# A nanobody against the helical face of a tetratricopeptide repeat protein

A tyrosine on one of the target's helices meets all three binding loops of the starting nanobody, offering a ring to lean against and a hydroxyl for hydrogen bonding. The target is a tetratricopeptide repeat protein from an Atribacteria bacterium. All structures and binding outcomes here are computational estimates, and none has been measured.

Target sequence: MKALDLATSSSSPPSGNTGIIIYLNTRIGYIYYEKKKYSQAIKYLEKAEVMSPHYLEAVYYLGLSYDKIGEKEKARKFLSRVIELAPQSEFAQEAEKKLKKFE

Starting nanobody: QVQLQESGGGLVQAGGSLRLSCKASGISLRLYNVTWYRQAPGKERELVALINTQSITATVDSVKGRFTISRDNVQNTVYLEMNNLKPEDTAVYYCNADRLLRRENYWGQGTQVTVSS

Backbone model:
């Protein structure tokens, strides 16, 4: 598997390679998350999040990944951001469920 | 049963145009990131175009300005408009739909695009 360092930004007008980079880094982070390699997941998900702080898939899995490594305050930060950015989204519904388990 | 069916491929001369379709059944594509990938003989599969769940689109530099991705939620179909085709665009084109929140990832069977010089 060859990770492309090219992606697009979900928050800006179409910019071919930037949004592709965001998308691909999110996918790589997701794959590491599913393999329970959370530190590697965070590495790639943060690349996407830095480029687009409101790319919901990346922010959501970043929150989940931090929770898995015991960084509860960071996990709450990112999951709360999902809710703030898109309160009516499917992601916000799942983020709310996760945050309730922190209590 | 989820199915993605690509169509619209074929043989075309350089400079020509094609429109690929990816029609889904069993899922509503508006909820998915949809991507087009292509694979030329002897090469690795590469991402070509993306439309995300917010309908933001992107294409790789090699096809920028020539390819356009769009989604029709009523027809449950994603399109790839390919203009000014070049021989290096020759490949099998695959549609992918993914929804990470639900851990879903679907692939179509592919459609051949051949661009003659």
């Amino acid at each position: 598997m060859k990770a492309l360092d090219l992606a697009t930004s979900s928050s800006s007008p179409p910019s071919g390679n930037t949004g592709i980079i965001i998308y691909l880094n999110t996918r790589i982070g997701y794959i590491y998350y599913e393999k329970k390699k959370y530190s590697q997941a965070i590495k790639y998900l943060e690349k996407a999040e830095v480029m687009s702080p409101h790319y919901l898939e990346a922010v959501y899995y970043l929150g989940l990944s931090y929770d898995k490594i015991g960084e509860k305050e960071k996990a709450r930060k990112f999951l709360s951001r999902v809710i703030e950015l898109a309160p009516q989204s499917e992601f916000a519904q799942e983020a709310e469920k996760k945050l309730k388990k922190f209590e | 049963q989820v199915q993605l069916q690509e169509s619209g491929g074929g043989l075309v001369q350089a400079g020509g145009s094609l429109r690929l379709s990816c029609k889904a059944s069993g899922i509503s594509l508006r909820l998915y990131n949809v991507t087009w990938y292509r694979q030329a003989p002897g090469k690795e599969r590469e991402l070509v175009a993306l439309i995300n769940t917010q309908s933001i689109t992107a294409t790789v530099d090699s096809v920028k300005g020539r390819f356009t991705i769009s989604r029709d939620n009523v027809q449950n179909t994603v399109y790839l408009e390919m203009n000014n085709l070049k021989p290096e665009d020759t490949a099998v084109y695959y549609c992918n739909a993914d929804r990470l929140l639900r851990r879903e990832n679907y692939w179509g069977q592919g459609t051949q695009v051949t661009v003659s010089s």

Residues are numbered sequentially along each chain, not by an antibody scheme. The tyrosine is target Y23, surrounded by binder N33 and T35 from CDR1, L47 from the framework, L50 from CDR2 and D98 from CDR3. CDR3 also forms salt bridges with target R27, E34 and E90. Every change is made in the binder, and each variant is compared with the reference, the best design so far.

## Around target Y23 and R27

Consider D98N with R103F, both in CDR3, which together tend to worsen predicted binding. N98 keeps the hydrogen bond to target Y23 but cannot form the aspartate's salt bridge with R27. F103 rests against target Y30 and E34, giving up the arginine's salt bridge with E34. Losing the charge pairs probably outweighs the added ring contact, though neither change is tested alone.

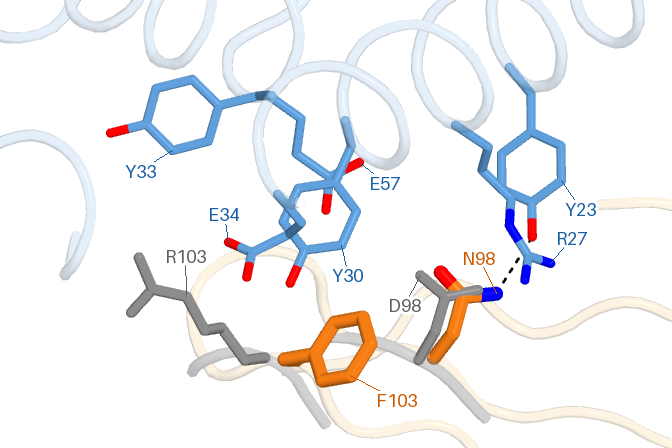
D98N and R103F near target Y23, R27, Y30 and E34, with old side chains in gray, new ones in orange and target residues in blue. Throughout, dashed lines are the polar contacts of just the one model drawn; the text counts only contacts that most of the models share.

With the starting design still the baseline, N33P in CDR1 keeps predicted affinity about level. The asparagine lies against target Y23 and hydrogen bonds to E57, while proline only grazes them. Those contacts apparently add little on balance. The reference keeps N33.

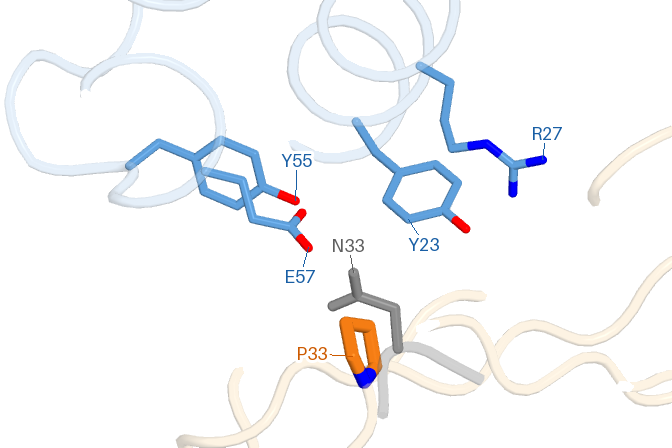
N33P beside target Y23 and E57.

If L50F in CDR2 and L101V in CDR3 are made together, binding is expected to suffer. F50 keeps the leucine's contact with target Y23 and adds I20. The shorter V101 stays against target E90, F91 and E94 but no longer reaches Y60. Either that loss or the added bulk at 50 could be responsible, and neither change is kept.

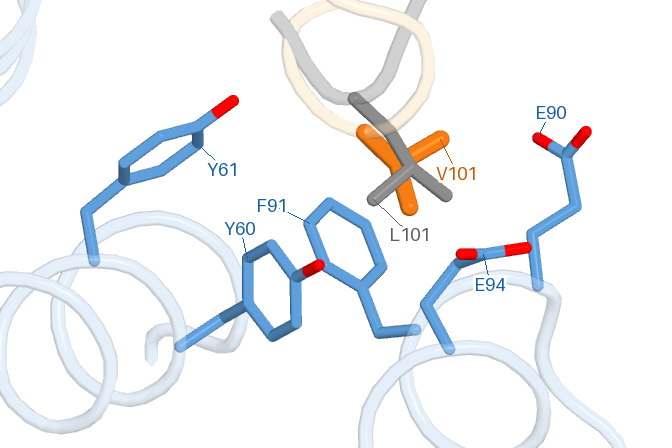
L101V among target Y60, E90, F91 and E94.

Consider N52M in CDR2 with D98E in CDR3, a pair that improves modelled binding. N52 only brushes target Y55, whereas methionine settles against both Y23 and Y55. E98 keeps the salt bridge to target R27, loses its contacts with Y23, and no longer sits close to the like-charged E57. Nearby, binder Q54 gains a hydrogen bond to the backbone of target H54. Reduced repulsion is a plausible benefit, but this variant cannot divide the credit. It becomes the reference.

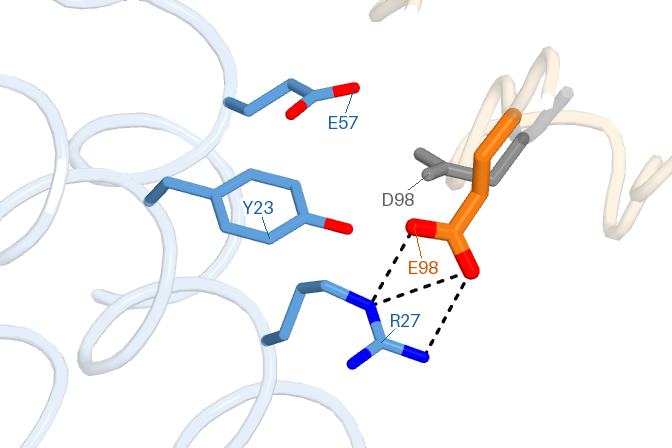
D98E with target Y23, R27 and E57.

## Where CDR2 and CDR3 meet the helices

Against this new reference, L50K in CDR2 with L101I in CDR3 sharply lowers predicted affinity. L50 here touches target I20 and Y23; lysine keeps only Y23, and binder T35 loses its own contact with that ring. I101 reaches the same target residues as leucine. Suspicion therefore falls on placing a charge in a nonpolar patch, although the lysine is not isolated.

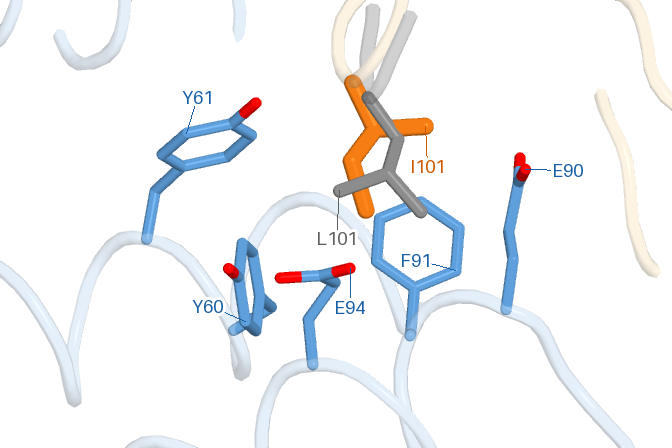
L101I next to target Y60, E90, F91 and E94.

If CDR3 takes E98F and R103H, binding is predicted to be severely compromised. F98 lies against target R27 and Y30, and H103 contacts and hydrogen bonds to Y30, but the salt bridges to R27 and E34 disappear. Binder Q54 also loses its hydrogen bonds to the target backbone. Rings again seem a poor exchange for complementary charges.

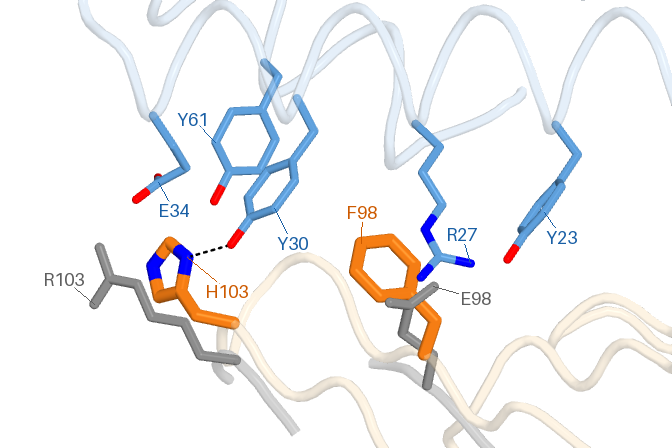
E98F and R103H facing target R27, Y30 and E34.

Consider Q54Y in CDR2 with L100V in CDR3, which weakens computed binding. Glutamine hydrogen bonds to the backbone of target H54 and L56; tyrosine touches L56 and S89 without those bonds. V100 retains the leucine's contacts with target Y30, E57 and Y61, but the bond from its backbone to Y61 is gone. Both positions lose hydrogen bonding, so either may contribute.

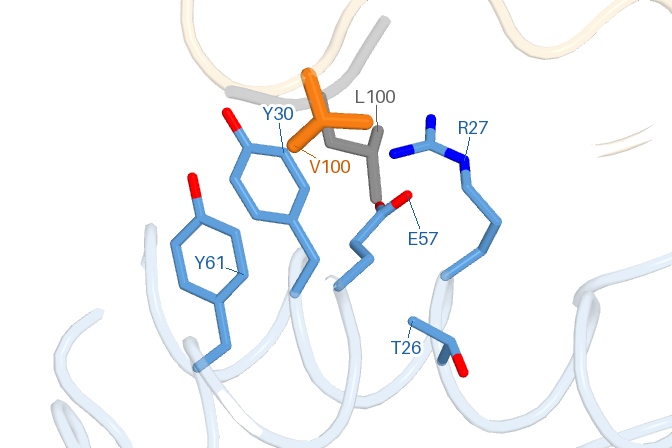
L100V beside target Y30, E57 and Y61.

Relative to the same reference, L50Y alone greatly reduces predicted affinity. The tyrosine keeps the leucine's contacts with target I20 and Y23, adds G19, and hydrogen bonds to the backbone of G19 and I20. These gains do not explain the result. Binder T35 does lose contact with target Y23, which suggests that the larger ring disturbs the fit of its neighbours.

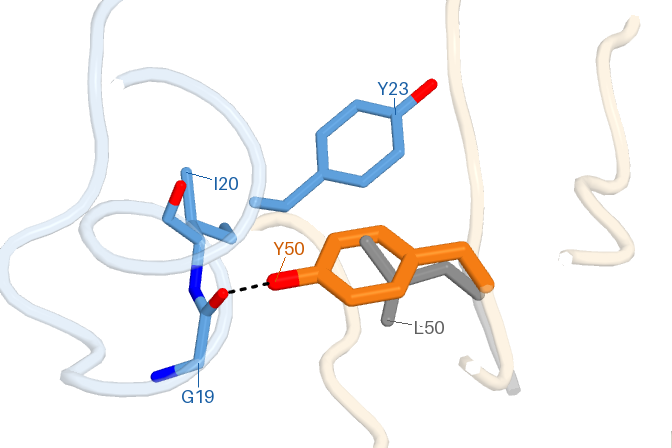
L50Y against target G19, I20 and Y23.

If T53I in CDR2 and L100W in CDR3 are introduced, binding is expected to improve. T53 hardly reaches target Y55, while isoleucine lies against E57 and F91. Tryptophan preserves the leucine's contacts, including the backbone hydrogen bond to target Y61, and extends to Y23, T26 and R27. Both larger side chains plausibly cover surface that was left open, and their shares cannot be separated. Both join N52M and D98E in the reference.

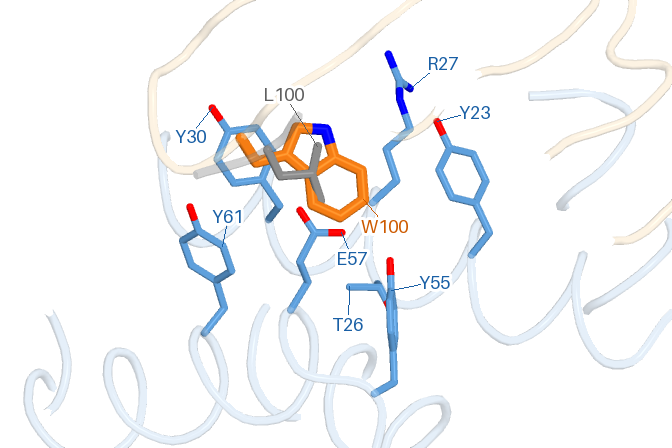
L100W among target Y23, T26, R27, Y30, E57 and Y61.

## CDR3 opposite target R27 and E34

Consider E98Y with R103Y, which makes predicted binding much worse. In this reference, E98 hydrogen bonds to target Y23 and pairs with R27, but Y98 merely skims Y23. Y103 trades the salt bridge with target E34 for contact with Y30. Binder T35 and W100 also lose touch with target Y23, so the cost may extend beyond the missing charges.

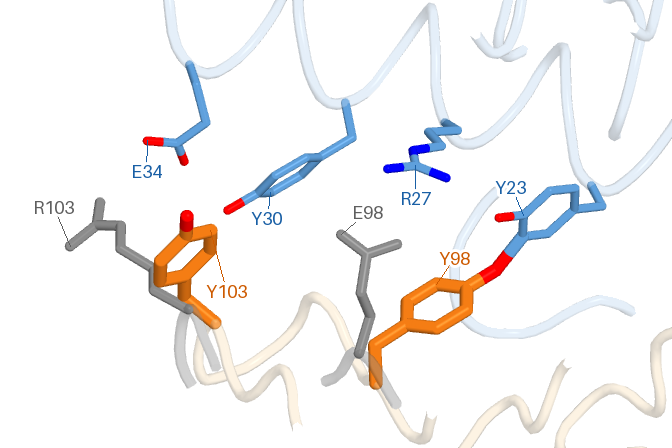
E98Y and R103Y near target Y23, R27, Y30 and E34.

With the reference unchanged, E98P by itself lowers computed affinity. Proline makes neither the salt bridge to target R27 nor the hydrogen bond to Y23, and a new salt bridge from binder R102 to target E94 does not make up the difference. This single change supports the value of an acid at 98, although proline's constraint on the backbone may also matter.

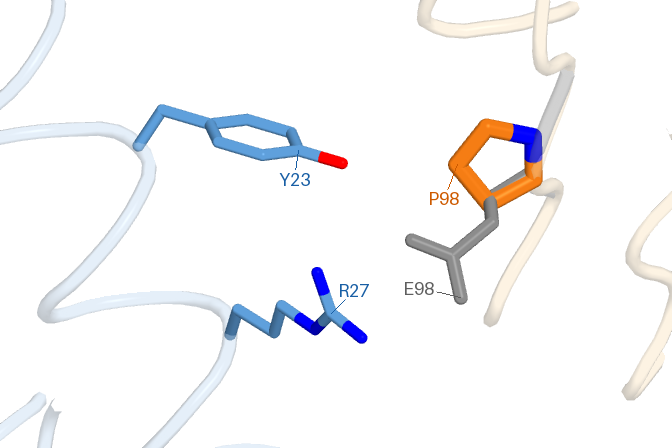
E98P beside target Y23 and R27.

## Target Y55 and the neighbouring aromatic surface

If M52N restores the original CDR2 residue, modelled binding improves. Methionine touches target Y23 and Y55; asparagine gives up Y23 but now both rests against Y55 and hydrogen bonds to it. Binder I56 also gains contact with that ring. The same asparagine scarcely reaches Y55 in the starting design, so its role seems to depend on its surroundings. The result hints that D98E drives the earlier paired gain, though the background differs. This variant becomes the reference.

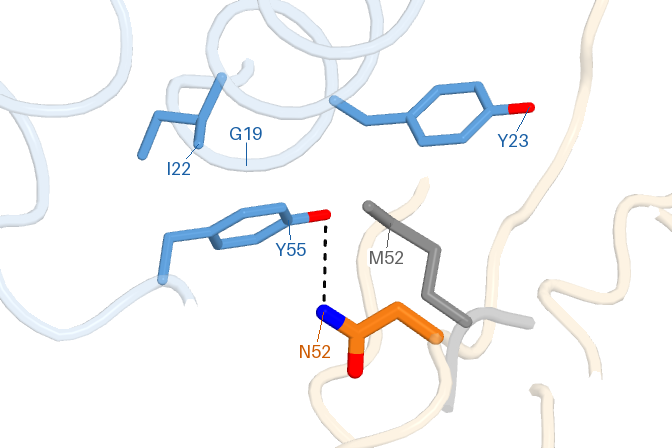
M52N with target Y23 and Y55.

Consider W100Q with R103L in CDR3, which is predicted to weaken binding greatly. Glutamine keeps target Y30 and Y61, along with the backbone hydrogen bond, but loses the tryptophan's reach to Y23, T26, R27 and E57. L103 touches target Y30 and E34 without a salt bridge. Broad packing and a charge pair vanish together, and both losses probably count.

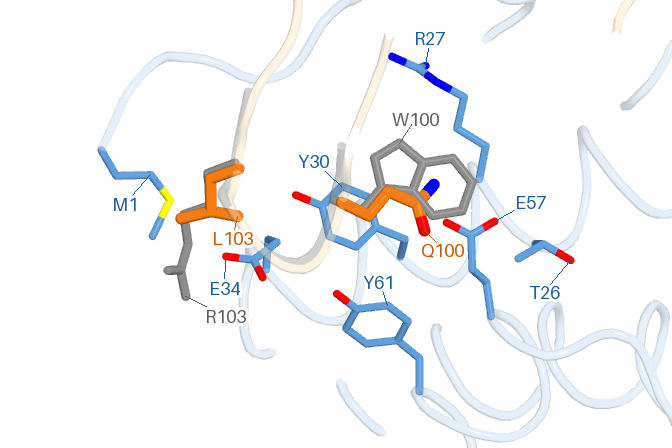
W100Q and R103L near target T26, R27, Y30, E34, E57 and Y61.

Compared with the reference, L101P in CDR3 leaves predicted affinity about the same. Proline stays against target E90 and F91 but loses Y60, and the backbones of binder residues 100 and 101 no longer bond to target Y61. Elsewhere, binder K64 gains a hydrogen bond to target S15. The contacts do not clearly explain this tolerance. L101 stays.

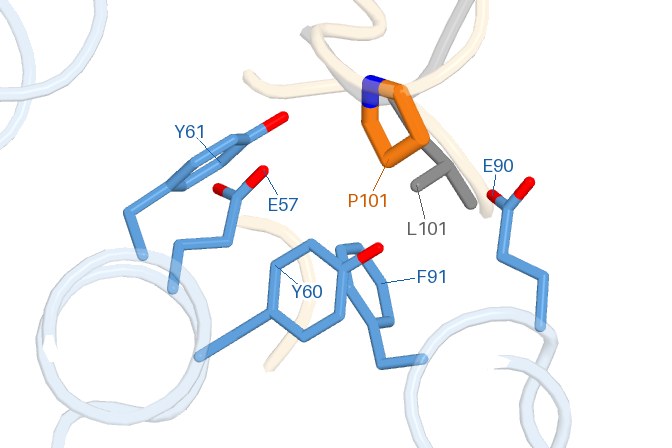
L101P among target Y60, Y61, E90 and F91.

If L50W is made in CDR2, binding is expected to fall steeply. Tryptophan keeps the leucine's contact with target Y23 and reaches Y55. However, binder N33 and T35 both lose their packing against target Y23, and binder N52 loses its hydrogen bond to target Y55. As with tyrosine here, a large ring appears to make its contacts at its neighbours' expense.

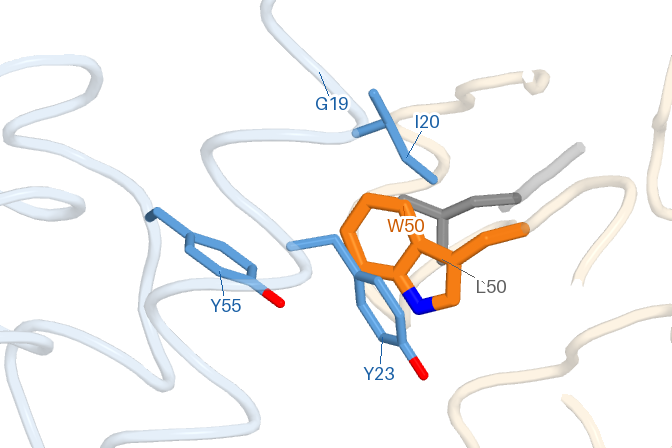
L50W next to target I20, Y23 and Y55.

Consider I53K, also in CDR2, which worsens predicted binding. Isoleucine lies against target E57 and F91; lysine keeps F91 and forms salt bridges with E57 and E90. Meanwhile, binder N52 loses its hold on target Y55, and binder Q54 loses its bond to the backbone of target H54. The new charge pairs may not repay this disturbance and the cost of stripping water from a lysine. I53 stays.

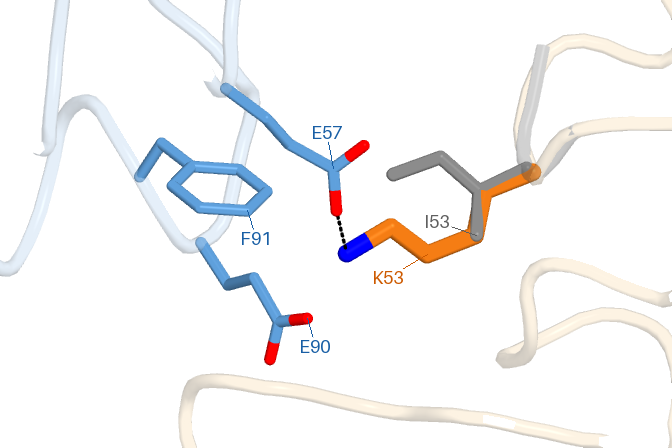
I53K near target E57, E90 and F91, with the old binder laid onto the new pose.

## The whole interface

The best design overall is the reference established by M52N. It differs from the start by T53I, D98E and L100W, is predicted to bind far better, and has a confidently modelled interface.

Final nanobody: QVQLQESGGGLVQAGGSLRLSCKASGISLRLYNVTWYRQAPGKERELVALINIQSITATVDSVKGRFTISRDNVQNTVYLEMNNLKPEDTAVYYCNAERWLRRENYWGQGTQVTVSS

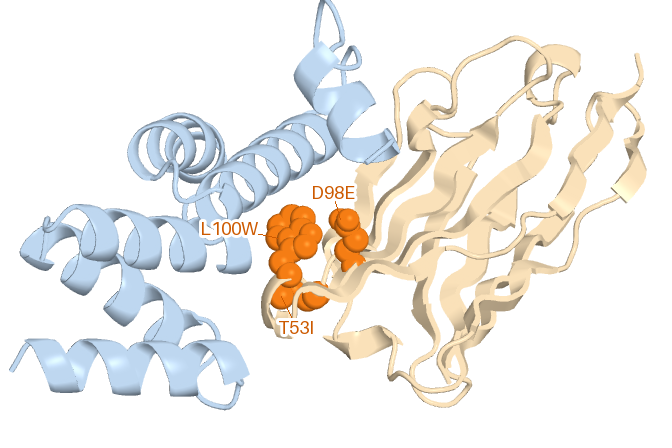
The final complex, with the target in pale blue, the binder in pale orange and the side chains changed by T53I, D98E and L100W as orange spheres.

In CDR3, the predictions favor a broad aromatic side chain flanked by complementary charges. Tryptophan at 100 spans the target surface from Y23 and Y30 to Y61, while glutamate at 98 pairs with target R27. Arginine at 103 pairs with target E34, though its importance is inferred only from paired changes. Position 101 meets target F91 and accepts proline about as well as leucine.

In CDR2, they favor moderately sized nonpolar residues at 50 and 53: leucine against target Y23 and isoleucine against target F91. The amides at 52 and 54 supply hydrogen bonds to target Y55 and the backbone on either side of it.

They disfavor rings or lysine at 50, lysine at 53, and replacing the acid at 98 with a neutral residue. On this surface, a new hydrogen bond or salt bridge can come with weaker predicted binding, so each change is best judged together with what its neighbours lose.